Designing a minibinder against a Paramecium phospholipase/carboxylesterase/thioesterase domain-containing protein

The target is a phospholipase/carboxylesterase/thioesterase domain-containing protein from Paramecium, with this sequence: MPFKFHKLKQFFMSAKPQNLDDGSLILNPKAAHKYSLIWMHGLGDTAYGFLDVFQQMPVVKAETKVLLLQAPQRAVTINMGMKFSSWFDIKVLKADANIDQFVQDFQKTVSMEEIEDSKKIITNYLDQEVKLVSAKNVFIGGFSQGCCMALETAFSYPQQLGGIVGLSGYLFPTTQINEFQKETPILLVHGEKDQMIPCNLSKISYQRLDNSKRQMFNLHVIPRMGHEVPMPVIKAMMDFFQNAQK

The starting minibinder has this sequence: MAQILRWSKYILTKLARYYLSREEYDEFLRRFDEIMAKYGASDFDEANPEAAKELIALFREYNELIKRRMEELR

All structures here are predictions, and the effect of each replacement is inferred from computation rather than measured.

We begin with Ile4Thr, which ranks about level with the starting design. In the binder's first helix, Ile4 rests against the target's Leu93, while the smaller, more polar threonine touches the target's Ile78 instead. One hydrophobic neighbour is exchanged for another, and the exchange seems to be roughly even. The starting design remains the template, our name for the best design so far and the one on which each trial is built.

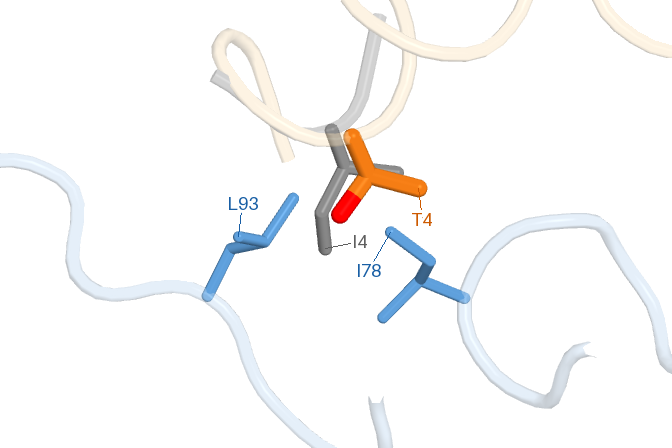
Ile4Thr beside the target's Ile78 and Leu93, with the old side chain in gray, the new one in orange and target residues in blue. The close-ups each come from a single predicted structure, whose polar contacts are dashed; the description keeps to bonds found in a majority of the models.

The second trial is Ile4Thr + Lys67Gln, and the modelled interaction is essentially unchanged. This time Thr4 leaves the target's Leu93 to lie against Met80 and form a hydrogen bond with the backbone of Ile78. In the binder's third helix, Lys67 only grazes the target's Met82, whereas glutamine hydrogen-bonds to the backbone of Lys83. The binder's Ile56 also reaches the target's Met80, while its Ile66 loses Met82. New hydrogen bonds need not bring a net gain, since polar groups give up bonds with water to make them. Neither replacement is kept.

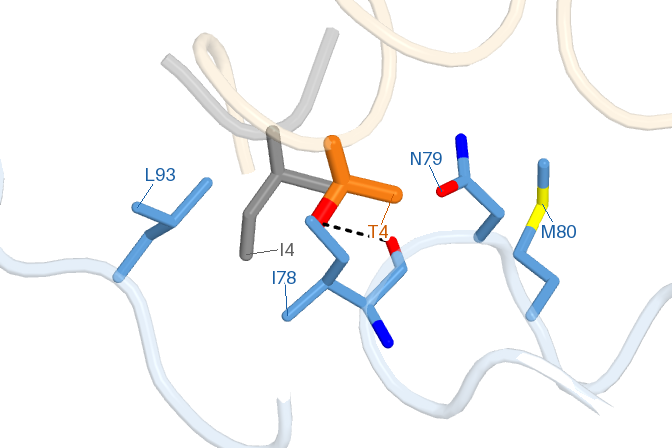
Ile4Thr with the target's Ile78, Asn79, Met80 and Leu93.

Next comes Tyr10Lys + Lys14Leu, a pair expected to reduce affinity sharply. Both positions lie on the first helix. In the template, Tyr10 lays its ring against the target's Met196 and His227, and Lys14 forms a salt bridge with the target's Asp45. After the replacements, the prediction cannot place the binder with any confidence, so there are no new contacts to read. An aromatic surface and a charge pair have gone together, and this trial alone cannot tell us which loss matters. We leave both replacements behind.

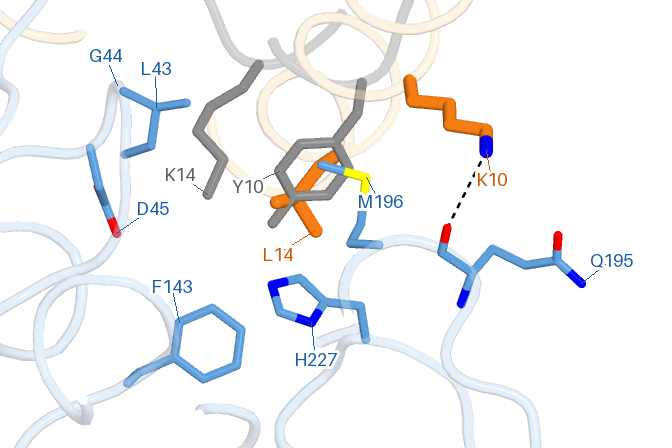
Tyr10Lys + Lys14Leu, with target residues including Asp45, Met196 and His227.

With Trp7Ile, the modelled interaction gets weaker. Trp7, on the first helix, sits among the target's Leu43, Ile78, Leu93 and Met196, and also donates a hydrogen bond to the backbone of Met196. Isoleucine still reaches Ile78, Leu93 and Met196, but it loses Leu43 and has no side-chain donor for that bond. Being hydrophobic is apparently not enough here: the site seems to suit the broad indole ring and its NH group. The template keeps its tryptophan.

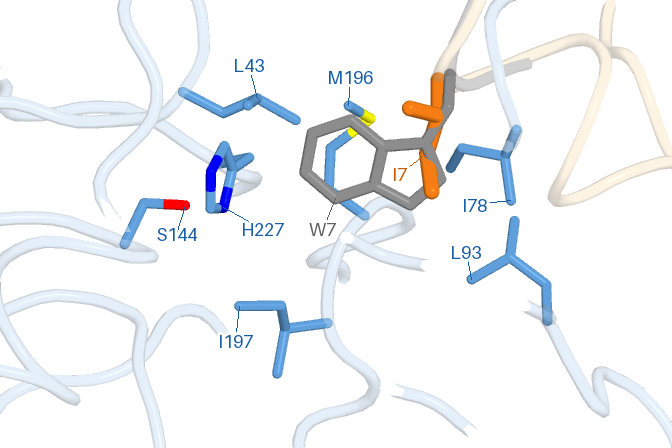
Trp7Ile among target residues including Leu43, Ile78, Leu93 and Met196.

Arg22Leu makes no appreciable difference to the ranking. This position belongs to the binder's second helix, and neither arginine nor leucine holds a consistent contact with the target. Even a switch from a charged side chain to a greasy one can pass unnoticed when it has no partner across the interface. The template stays as it is.

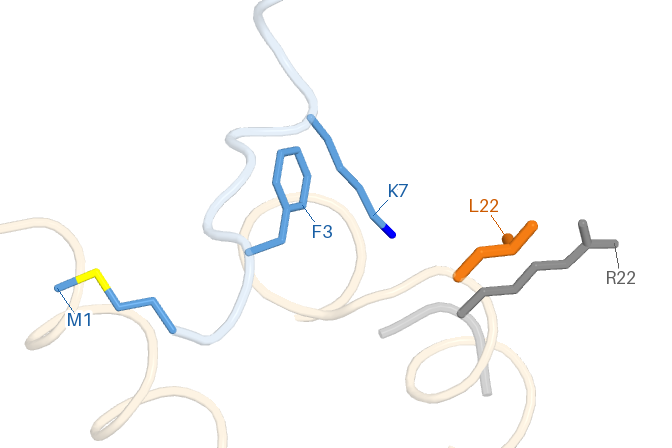
Arg22Leu with the target's Met1, Phe3 and Lys7.

Now consider Tyr18Phe, which is expected to enhance affinity. Toward the end of the first helix, Tyr18 only brushes the target's Phe3 and His6. Without the hydroxyl group, the ring settles against the target's Thr46. The third helix adjusts too, with the binder's Met70 gaining the target's Phe84 while Ile66 loses Met82. A plausible reading is that phenylalanine fits more closely beside Thr46 than tyrosine can, although the contact made by Met70 may contribute as well. The design with Phe18 becomes the template.

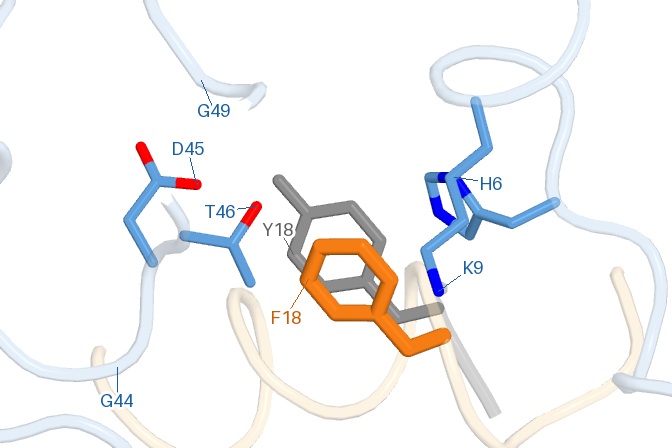
Tyr18Phe with target residues including His6, Gly44, Asp45 and Thr46.

The seventh trial, Ile11Trp + Leu73Trp, ranks far worse than this template. Ile11, on the first helix, is nestled among the target's Leu43, Asn79 and Phe84, whereas Leu73, at the end of the third helix, has only a glancing contact with the target's Lys4. With both tryptophans present, no reliable bound arrangement emerges. Crowding at position 11 is the natural suspect, because a large rigid ring must go where a compact side chain already fits. Neither replacement is tested alone, however, so that remains a guess. Both are dropped.

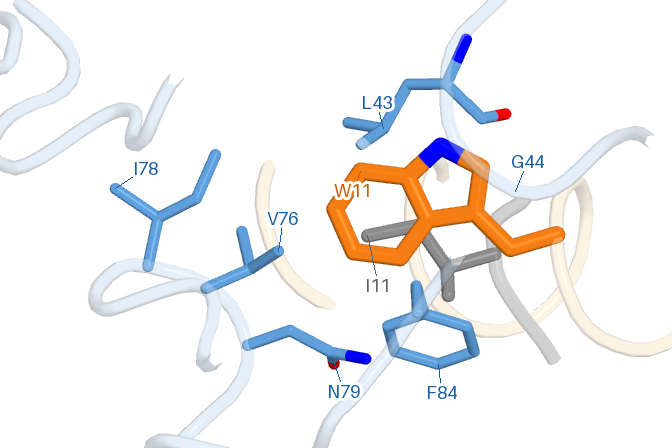
Ile11Trp with target residues including Leu43, Asn79 and Phe84.

For Arg6Met + Leu73Val, the modelled interaction gets much weaker. Arg6, on the first helix, lies along the target's Gln195 and Met196, and methionine keeps both neighbours. Valine at binder position 73 gives up the faint contact with the target's Lys4. The telling losses are nearby on the first helix: Gln3 no longer hydrogen-bonds to the backbone of the target's Gln195 and Met196, and Trp7 loses its bond to the backbone of Met196. Arginine may help hold this end of the helix where those bonds can form, though we cannot exclude an effect of Val73. The pair is not carried forward.

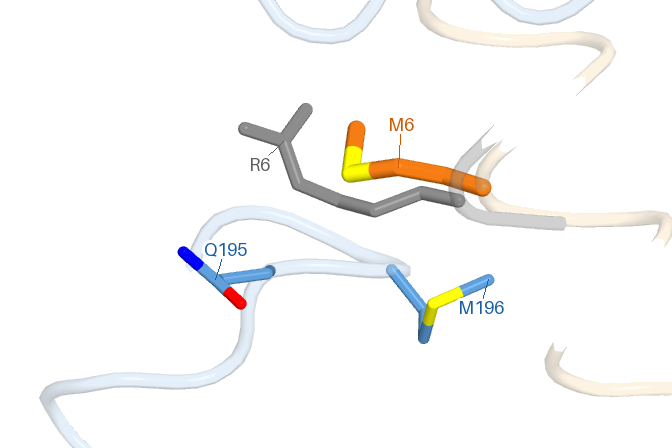
Arg6Met against the target's Gln195 and Met196.

Then we have Asn63Gln, and the design ranks worse. In the current template, Asn63 on the third helix touches both Met80 and Met82 of the target. Glutamine offers the same amide group on a chain longer by one methylene, and it retains only Met82. The binder's Ile66 regains contact with Met82, but that evidently does not compensate. The shorter side chain seems to fit better beside these methionines, and Asn63 stays.

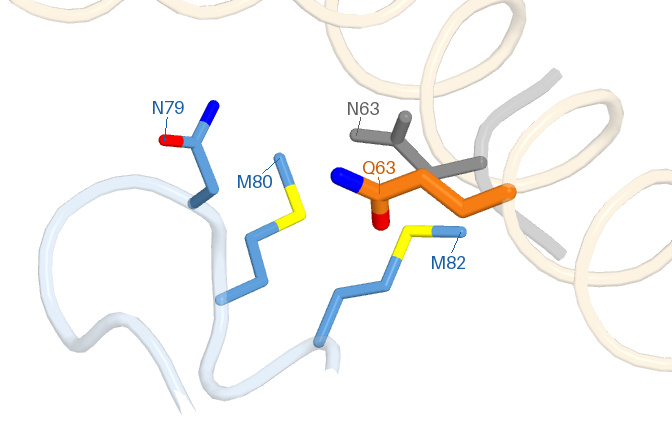
Asn63Gln with the target's Asn79, Met80 and Met82.

Trp7Val is expected to reduce affinity. Of the target residues that surround the tryptophan, valine reaches only Leu93. Contacts with Leu43, Ile78 and Met196 disappear, along with the backbone hydrogen bond. The binder also shifts on the target, so that its Arg60 loses Met80 while its Ile66 gains Met82. Taken with the isoleucine result, this suggests that small branched side chains can neither fill the site nor anchor the helix as tryptophan does. Trp7 is retained.

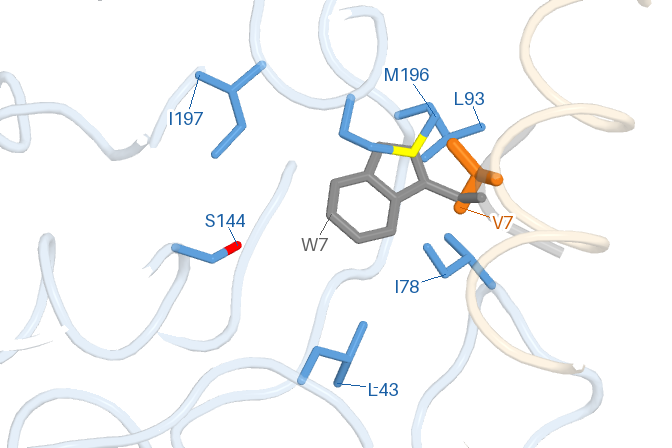
Trp7Val with target residues including Leu43, Ile78, Leu93 and Met196.

In the eleventh trial, Phe18Ala, the modelled interaction weakens. Phenylalanine leans on the target's Thr46, but alanine's lone methyl group finds no lasting partner. The binder moves, its Met70 comes away from the target's Phe84, and its Ser8 picks up a hydrogen bond to the target's Asn79. Position 18 appears to need enough length to reach Thr46, and the new hydrogen bond does not make up the difference. We stay with Phe18.

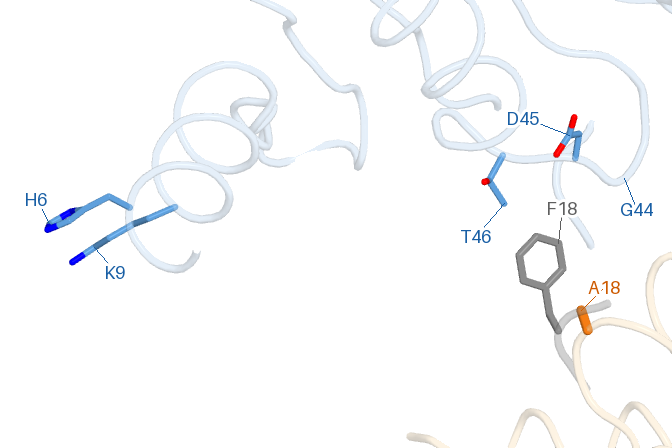
Phe18Ala with target residues including Gly44, Asp45 and Thr46.

Phe18Met also ranks worse than the template. Methionine does reach the target's Thr46, as phenylalanine does, so the immediate contact does not explain the result. Elsewhere, the binder's Ser8 again hydrogen-bonds to the target's Asn79, while Ile11 loses contact with Asn79 and Met70 with Phe84. Touching Thr46 is therefore not sufficient, and the way this side chain seats the rest of the binder may matter too. The template is unchanged.

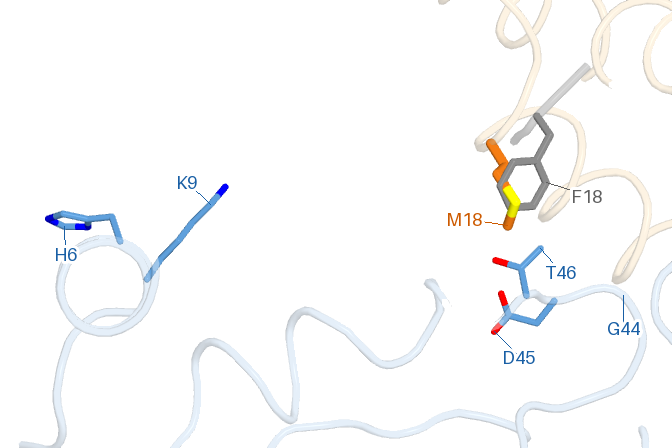
Phe18Met with target residues including His6, Asp45 and Thr46.

Tyr10His brings a large drop in predicted affinity. Histidine keeps the tyrosine's neighbours, the target's Met196 and His227, but the binder shifts and its Met70 loses the target's Phe84. A smaller, more polar ring may cover this surface less well, even while touching the same residues. Since this replacement comes alone, it shows how sensitive position 10 is. It also makes the loss of tyrosine a plausible cause of the earlier Tyr10Lys + Lys14Leu result. Tyr10 stays.

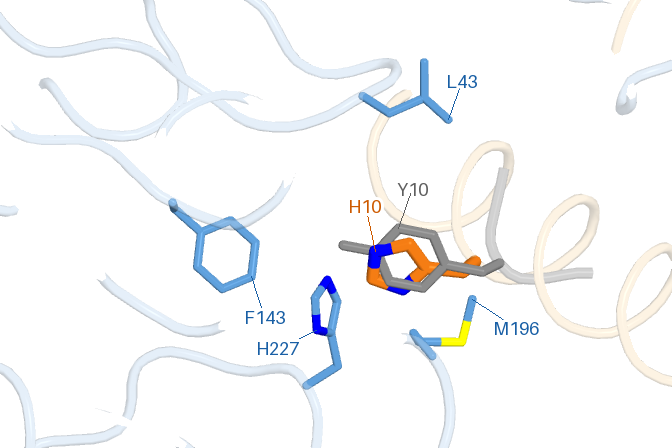
Tyr10His with the target's Leu43, Phe143, Met196 and His227.

With Arg6Glu, the design ranks far worse. Where arginine runs alongside the target's Gln195 and Met196, glutamate leaves the binder without any dependable placement. The side chain is shorter and its charge is reversed. One possibility is that a carboxylate is unwelcome near the backbone carbonyl oxygens of this target loop, which a positive charge would suit. That would also fit the result with uncharged methionine, although that trial included a second replacement. Arginine remains in the template.

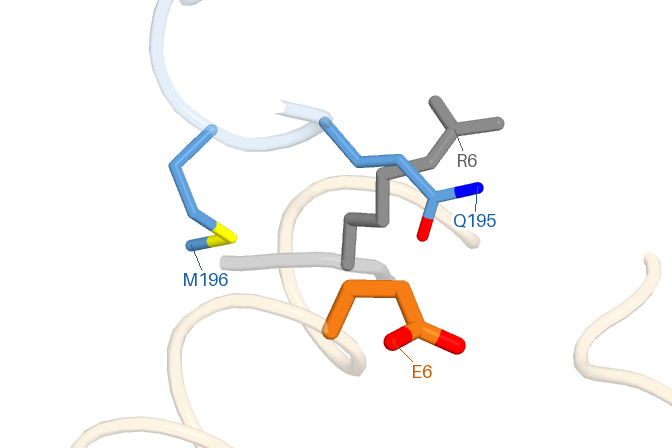
Arg6Glu beside the target's Gln195 and Met196.

Next is Lys14Ile, and the modelled interaction gets stronger. Lysine's contact and salt bridge with the target's Asp45 are lost, and isoleucine sits against the neighbouring Gly44. The binder's Ile66 also recovers the target's Met82. Glycine has no side chain, so it exposes backbone that a compact nonpolar group can approach closely. That fit may be worth more than a salt bridge, whose partners must shed water to meet. Leucine at this position was tried only alongside Tyr10Lys, so it does not contradict this reading. Ile14 joins Phe18 in the new template.

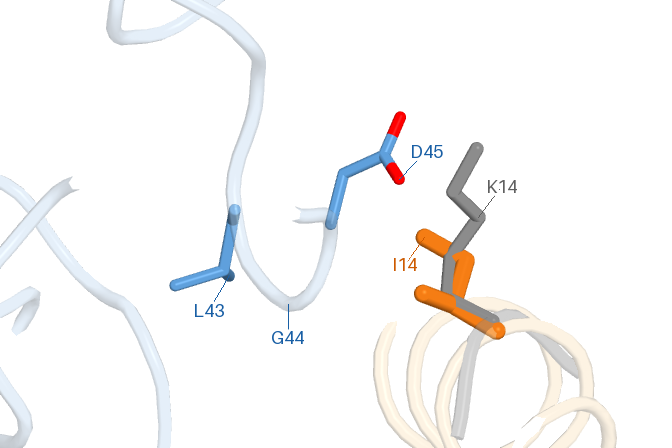
Lys14Ile with the target's Leu43, Gly44 and Asp45.

The sixteenth trial, Phe18Arg + Glu46Asp, is expected to enhance affinity. Arginine keeps the contact with the target's Thr46. The binder's own position 46 lies in a loop and has no regular target contact as either glutamate or aspartate. Along the first helix, Ile14 now also touches the target's Asp45, and Leu15 reaches Gly44, suggesting a closer fit to that target loop. Position 18 clearly need not be aromatic. Arginine's positive charge might suit the vicinity of Asp45, but no salt bridge is seen, and with two replacements made together we cannot credit either one. Both enter the template.

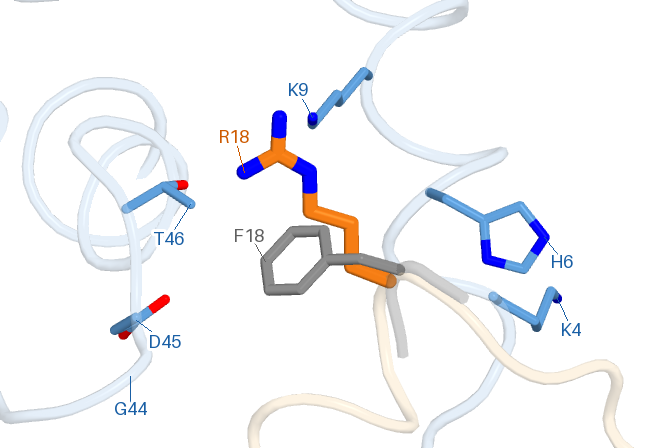
Phe18Arg with target residues including Gly44, Asp45 and Thr46.

We return to Ile4Thr, and on this template the modelled interaction gets much weaker. Isoleucine rests firmly on the target's Leu93, while threonine scarcely reaches it and does not pick up Ile78 or Met80 as it did before. Farther along the helix, Ile14 loses the target's Asp45 and Leu15 loses Gly44. A new hydrogen bond from the binder's Asn63 to the target's Asn79 does not offset this. Perhaps the helix is now seated in a way that depends on Ile4 and leaves threonine no alternative partner. A replacement that is neutral in one design can thus be costly in a close relative, and Ile4 stays.

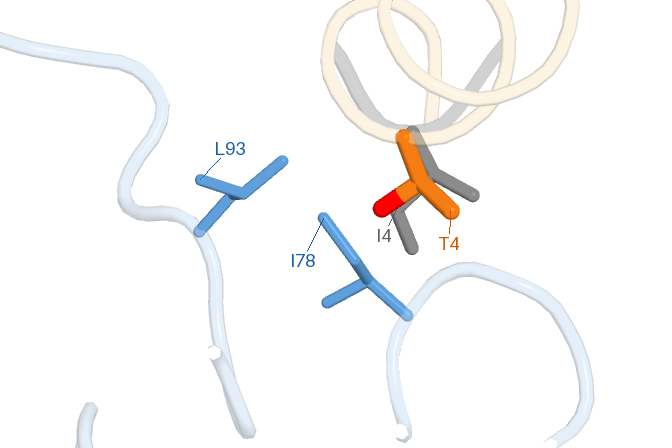
Ile4Thr near the target's Ile78 and Leu93.

The best design overall comes from the sixteenth trial. It differs from the start by Lys14Ile + Tyr18Arg + Glu46Asp, ranks far better, and has a confidently predicted interface. Its sequence is: MAQILRWSKYILTILARRYLSREEYDEFLRRFDEIMAKYGASDFDDANPEAAKELIALFREYNELIKRRMEELR

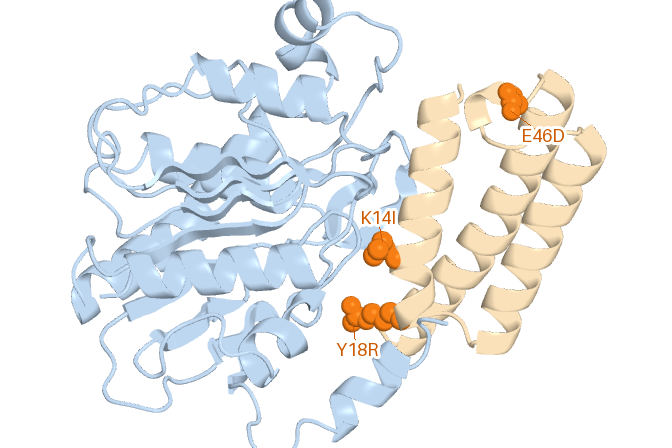
The whole final complex, with the target in pale blue, the binder in pale orange and the side chains that differ from the start as orange spheres.

So what does this target want from a binder? The predictions favor a first helix that carries most of the interface. Trp7 supplies a large ring among the target's Leu43, Ile78, Leu93 and Met196, and joins Gln3 in hydrogen bonding to the backbone of the Gln195 and Met196 loop. Beside them, the preferences are for a long, positive Arg6, a full-sized aromatic Tyr10 against the target's Met196 and His227, and a hydrophobic Ile4 on Leu93. Farther along, nonpolar Ile11, Ile14 and Leu15 cover the target's Leu43 to Asp45 and Phe84. Position 18 does best with a large side chain reaching the target's Thr46, either phenylalanine or, in the company of binder Asp46, arginine. The third helix adds support, with Arg60 on the target's Met80, a short Asn63 and Ile66 on Met82, and Met70 on Phe84.

The predictions argue against shrinking the binder's rings at positions 7 and 10, putting an acid at 6, lengthening Asn63, using alanine or methionine at 18, or placing threonine at 4 in the final design. More tentatively, they discourage extra bulk at 11. Throughout, they favor a close fit along the first helix over preserving the original salt bridge or adding hydrogen bonds elsewhere.